# Mutations in a minibinder against a Campylobacter flavodoxin family protein

The binder covers a loop-rich surface of a flavodoxin family protein from an unclassified Campylobacter. This surface comprises a polar site at the start of a helix, a neighbouring aromatic patch and a loop bearing nonpolar side chains.

Target sequence: MKNLIIFSHTHFENSRVNKALLKAAQDKAEVRNLEALYEKGKKEFDIKLEQDFLVKAEHIIFQFPLFWLNCPPLLKSYMDTIFLPDLLESRALVGKNFSLAISTGSPKQNYQKDGANGYTIEEITYNFRAMCLYIGFNFKSIFHSDGSLAMSDERLNDFCKAYQNFLD

Starting binder, 83 residues: SKKPFDLKELEQAVFDVMKLLQKAAQAGQDPDPKNLMDLQHAAFGGDGDLKAILEKIIKDAKKKGNKEILAAAEKALEIYNRQ

The two are predicted to dock like this:
Amino acid sequence: MKNLIIFSHTHFENSRVNKALLKAAQDKAEVRNLEALYEKGKKEFDIKLEQDFLVKAEHIIFQFPLFWLNCPPLLKSYMDTIFLPDLLESRALVGKNFSLAISTGSPKQNYQKDGANGYTIEEITYNFRAMCLYIGFNFKSIFHSDGSLAMSDERLNDFCKAYQNFLD
Amino acid sequence: SKKPFDLKELEQAVFDVMKLLQKAAQAGQDPDPKNLMDLQHAAFGGDGDLKAILEKIIKDAKKKGNKEILAAAEKALEIYNRQ
């Protein structure tokens, strides 16, 4: 297994961007849709199964919409629950590639020092770089699908093609 | 000539719909409390089908006879459709 997507979206029923991105990824990655698999947090994580997926992957991607500048709560719970000391001590995850695939309502131009949001996507997501350092992941990149408030069909299709290339 | 698309105008129009939905919910007049959450996520949560959500809000507002929500949601949809 080359690519493993850990996907979290609290409101997936009404997703437009992330549904399209997951469809574009379906034959290039294994997808763990956390809210679907674990009943939006009502079901406990299958820790061994999730750890087995991570160990088999070469490239781990956290995919989520950025709401209030953070990941969804269930993805945070996944991190708290799955990255246990025995897995980390085994060094099974060391050297694997890690990326983020983040969708935002605001366009890219707002995520700049001179933009309305004042900070880059890289700066807003520094906690994931720190996570990679602690675990031993090689932080690779951020796939940023921006401007979802006013997303045309053509622009969405362009992101889907770019996502397939990102997963190559 | 046609009015040009303005993202800030759309953001404000969507925010106005959200305020009216919240007011209706507080008064026990909200036909579907999911509408406010869906709209918030579509507008500011980084993913959602804004057109479809606004169309559902319009349908619900017609059923309830809520003229304020209907007018606000139609305005937001009109701005969205300028793209």

All structures and binding effects are predicted, and no binder has been made or assayed. Each mutant is built on the running best, initially the starting binder, and mutations always refer to binder residues.

## 1. p.Asp38Tyr

Asp38, in binder helix 2, hydrogen-bonds to target Asn14. Binding-wise, the p.Asp38Tyr mutant is predicted to be improved, and it becomes the running best. The tyrosine lies against target His11, Glu13 and Asn14 and hydrogen-bonds to Glu13. Its ring probably covers more surface, and removing a negative charge near that glutamate may also help.

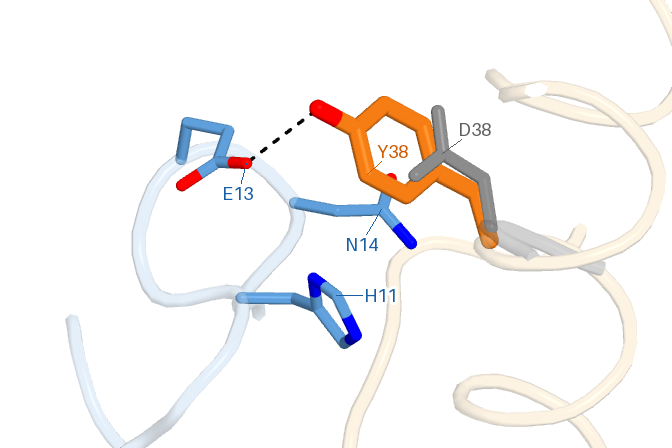
The p.Asp38Tyr site, with the old side chain in gray, the new one in orange, and target His11, Glu13 and Asn14 in blue. Only one of the repeated predictions is pictured each time, with dashes for its possible hydrogen bonds; some don't hold up in repeat predictions, and the text doesn't count them.

## 2. p.His41Gln

One turn further along, binder His41 contacts target His11, Pro65 and Phe67. The modeled complex suggests that p.His41Gln tightens binding, and the mutation is carried forward. The glutamine sits against target His9 and His11, while binder Leu10 eases away from target Leu149. A flexible, neutral amide may fit beside these histidines better than another ring.

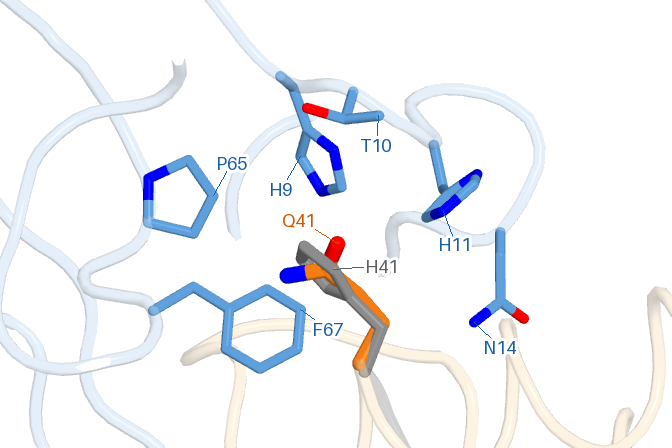
The p.His41Gln site with target His9, His11, Pro65 and Phe67.

## 3. p.Gln41Arg

Binder Gln41 now meets target His9 and His11. Introduced into this binder, p.Gln41Arg is a large predicted setback for binding, so glutamine stays. The mutant cannot be placed reliably on the target, which leaves its contacts unknown. Arginine's length or charge may be poorly accommodated here.

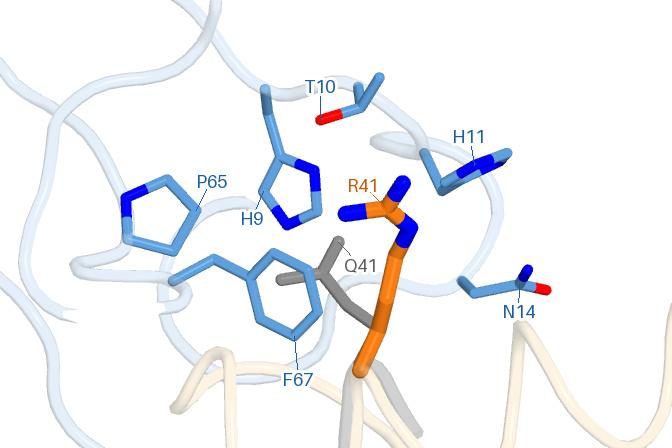
The p.Gln41Arg site with target His9, His11 and Phe67.

## 4. p.Gly48His

Gly48, in the binder loop after helix 2, only grazes target Asn14, Arg16 and Ser148. With p.Gly48His, predicted binding suffers greatly, and glycine is retained. The histidine reaches target His9, Asn14 and Phe67, and the loop gains backbone hydrogen bonds. However, binder Tyr38 loses target Glu13, and binder Glu11 loses target Leu149. Making room for the ring probably shifts the binder at the expense of existing contacts.

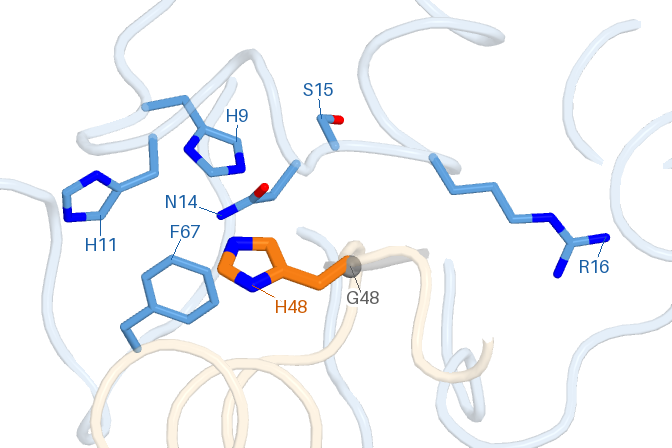
The p.Gly48His site with target His9, Asn14 and Phe67.

## 5. p.Val14Thr

Val14, in binder helix 1, has no persistent target contact. If p.Val14Thr is tested, it should come out about level with the running best, and it is not adopted. The similarly sized threonine also stays clear of the target, which likely explains the lack of effect.

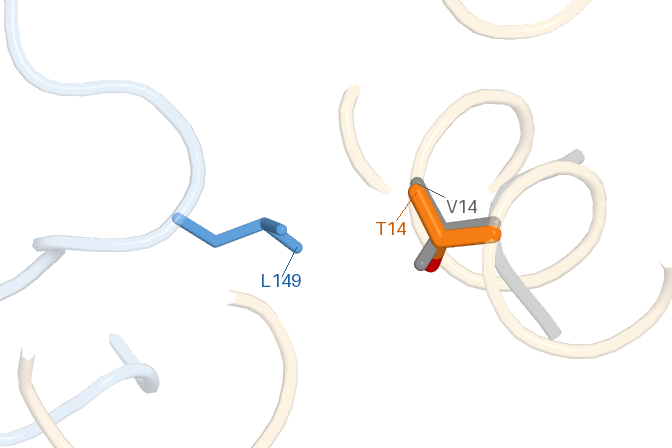
The p.Val14Thr site with target Leu149.

## 6. p.Asp47Asn

Binder loop residue Asp47 hydrogen-bonds to target His9, Ser15 and Asn18, and to the backbone of target Arg16, Val17 and Asn18. Predicted binding of the p.Asp47Asn mutant is severely impaired, so aspartate stays. No dependable bound arrangement emerges. Backbone NH groups at the start of a helix suit a carboxylate, and asparagine probably fits poorly because it removes the charge and replaces an acceptor with a donor.

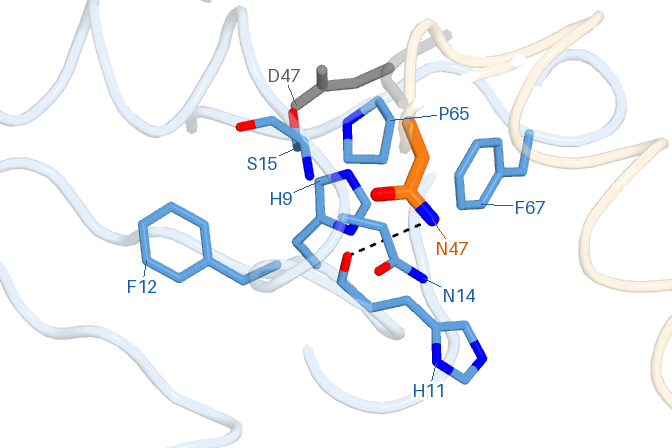
The p.Asp47Asn site with target His9, Asn14 and Ser15.

## 7. p.Tyr38Thr

Binder Tyr38 covers target His11, Glu13 and Asn14, hydrogen-bonding to Glu13 and, through a backbone interaction, to Asn14. The modeled complex suggests that p.Tyr38Thr loosens binding, and tyrosine is kept. Threonine reaches only Asn14, while binder Gln41 gains a hydrogen bond to target His11 but leaves His9. The shorter side chain apparently cannot span this patch.

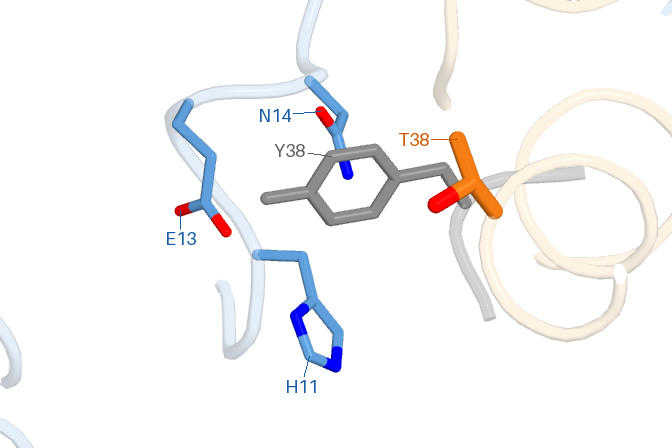
The p.Tyr38Thr site with target His11, Glu13 and Asn14.

## 8. p.Ser1Gly, p.Tyr38Lys and p.Phe44Leu

Binder Ser1 has no lasting target contact, Tyr38 covers target His11, Glu13 and Asn14, and Phe44 in helix 2 brushes target Leu66, Phe67 and Trp68. Introduced together, the three mutations are a major predicted setback, and none is kept. The mutant's placement is uncertain. Losing the tyrosine plausibly contributes, given mutant 7, but the individual effects cannot be separated.

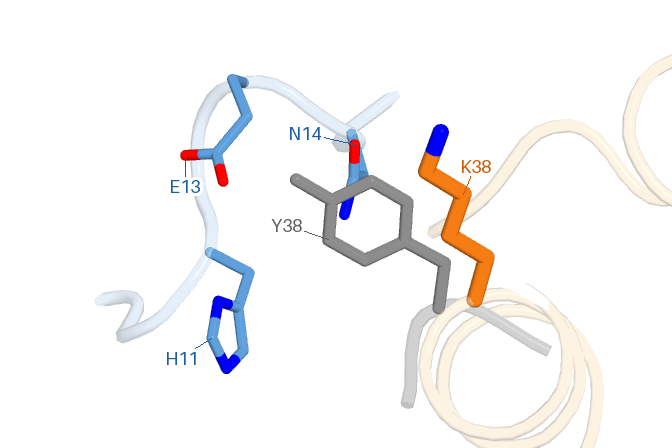
The p.Tyr38Lys site with target His11, Glu13 and Asn14.

## 9. p.Ile53Ala

Ile53, in binder helix 3, lightly contacts target Asn14. With p.Ile53Ala, computed binding suffers, so isoleucine remains. Alanine makes no stable target contact, although binder Leu10 regains target Leu149. The lost contact seems too slight to explain the result, and isoleucine may also support the binder's fold.

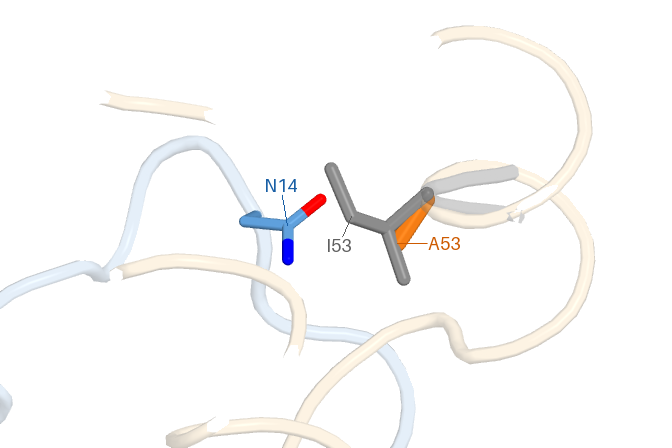
The p.Ile53Ala site with target Asn14.

## 10. p.Gln41Leu, p.Asp47Asn and p.Leu50Arg

Binder Gln41 adjoins target His9 and His11, binder Asp47 occupies the polar site, and Leu50 in binder helix 3 rests on target Leu149. If this combination is tested, it should come out far behind the running best, and it is discarded. Its contacts cannot be assigned with confidence. Because p.Asp47Asn alone causes a large predicted loss, the result says little about the other two mutations.

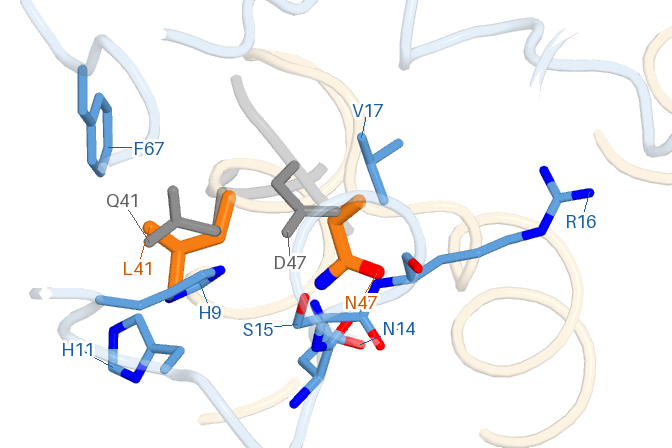
The p.Asp47Asn and p.Gln41Leu sites, with the mutant superposed on the earlier design's pose, beside target His9, His11, Ser15 and Val17.

## 11. p.Leu10Gln

Leu10, in binder helix 1, lies just within reach of target Leu149 and Ala150. Binding-wise, the p.Leu10Gln mutant is predicted to be impaired, and leucine stays. Glutamine only skims Leu149, and the backbone hydrogen bond from binder Gly46 to target Ser148 disappears. A polar amide probably suits this nonpolar neighbourhood less well.

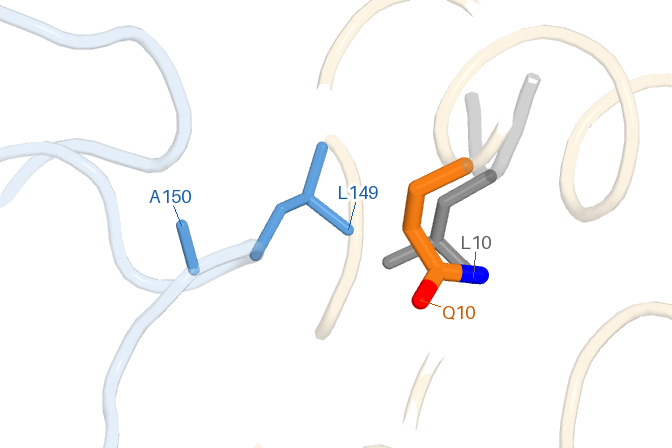
The p.Leu10Gln site with target Leu149 and Ala150.

## 12. p.Asp49Trp

Binder loop residue Asp49 contacts target Arg16 and shares a backbone-to-backbone hydrogen bond with target Asn14. The modeled complex suggests that p.Asp49Trp greatly loosens binding, and it is not retained. Tryptophan instead meets target His9, His11, Asn14 and Phe67, and binder Phe44 gains contacts. Meanwhile, binder Glu11 leaves target Leu149, binder Met37 leaves target His11, and binder Tyr38 loses its hydrogen bond to target Glu13. As in mutant 4, bulk in this loop appears to rearrange the interface.

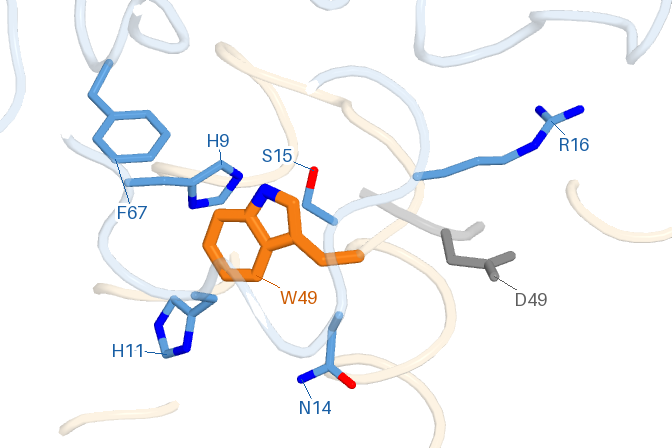
The p.Asp49Trp site with target His9, His11, Asn14, Arg16 and Phe67.

## 13. p.Gln83Arg

The binder's C-terminal Gln83 rests against target Ala150. Introduced into this binder, p.Gln83Arg is a predicted improvement for binding and joins the running best. Arginine keeps that contact but lies near the like charge of target Arg16. Binder Leu10 replaces Glu11 against target Leu149, and binder Asp49 loses target Arg16. These contacts do not readily explain the gain.

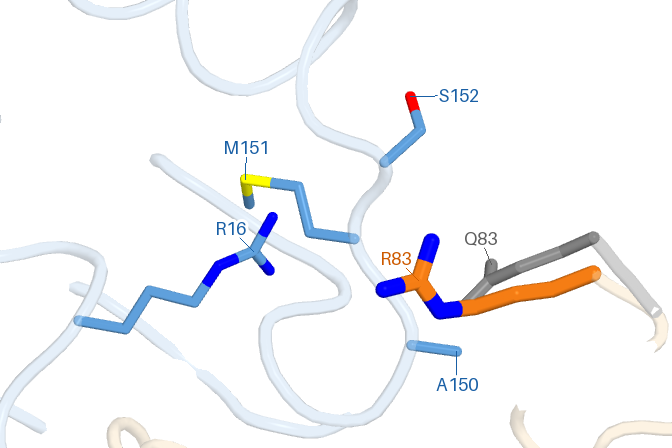
The p.Gln83Arg site with target Arg16 and Ala150.

## 14. p.Phe44Trp

In the running best, binder Phe44 lies against target Phe67. With p.Phe44Trp, predicted binding is essentially unaffected, and the running best is unchanged. Tryptophan contacts the same residue, while binder Gln40 loses its own contact with Phe67. The larger ring seems to add little in this setting.

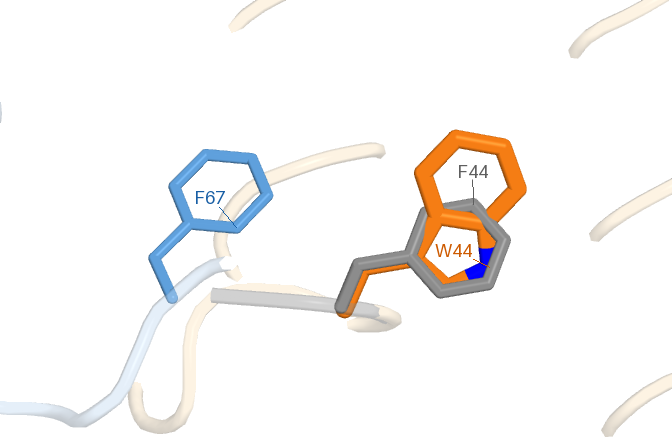
The p.Phe44Trp site with target Phe67.

## 15. p.Gln40Leu, p.Ala43Phe and p.Phe44Trp

In binder helix 2, Gln40 and Phe44 contact target Phe67, and Ala43 scarcely reaches target Leu149. If this combination is tested, it should come out ahead of the running best, and all three mutations are kept. Phe43 settles against target Leu149, Trp44 spans target Phe67 and Trp68, and Leu40 only grazes Phe67. Binder Leu7 loses target Pro107. Broader nonpolar coverage may explain the gain. Since p.Phe44Trp alone is neutral, at least one accompanying mutation seems necessary, but none can be credited individually.

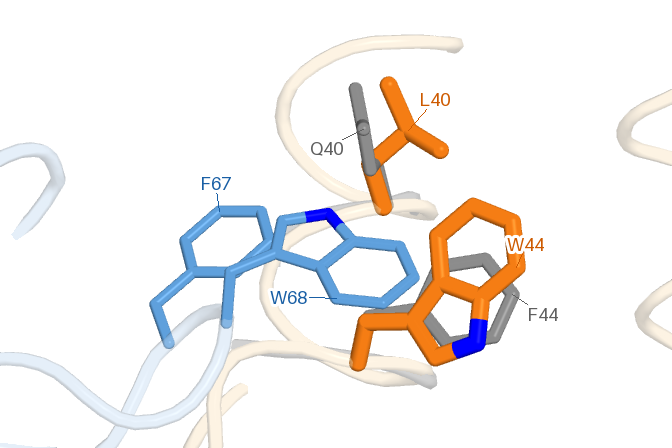
The p.Phe44Trp and p.Gln40Leu sites with target Phe67 and Trp68.

## The final design and the target's preferences

Mutant 15 is the best design overall and is predicted to bind far better than the start, with a confidently modeled interface. It carries p.Asp38Tyr, p.Gln40Leu, p.His41Gln, p.Ala43Phe, p.Phe44Trp and p.Gln83Arg.

Final binder: SKKPFDLKELEQAVFDVMKLLQKAAQAGQDPDPKNLMYLLQAFWGGDGDLKAILEKIIKDAKKKGNKEILAAAEKALEIYNRR

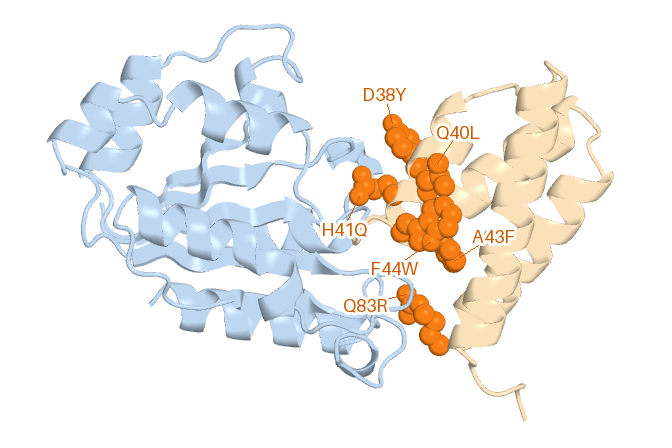
The final complex, with the target in pale blue, the binder in pale orange and side chains that differ from the start as orange spheres.

The predictions favor a carboxylate at binder position 47, hydrogen-bonded to target His9 and the stretch from Ser15 to Asn18. Nearby, they favor tyrosine at 38 across target His11, Glu13 and Asn14, and a neutral glutamine at 41 beside the target histidines. Around this polar centre they prefer nonpolar side chains: leucine at 10 near target Leu149, isoleucine at 53, and binder Leu40, Phe43 and Trp44 as a set facing target Phe67, Trp68 and Leu149. Arginine at 83 is favored for unclear reasons. The predictions argue against asparagine at 47, arginine at 41, small side chains at 38 or 53, a polar amide at 10, and bulky rings at 48 or 49, even when those rings make new contacts.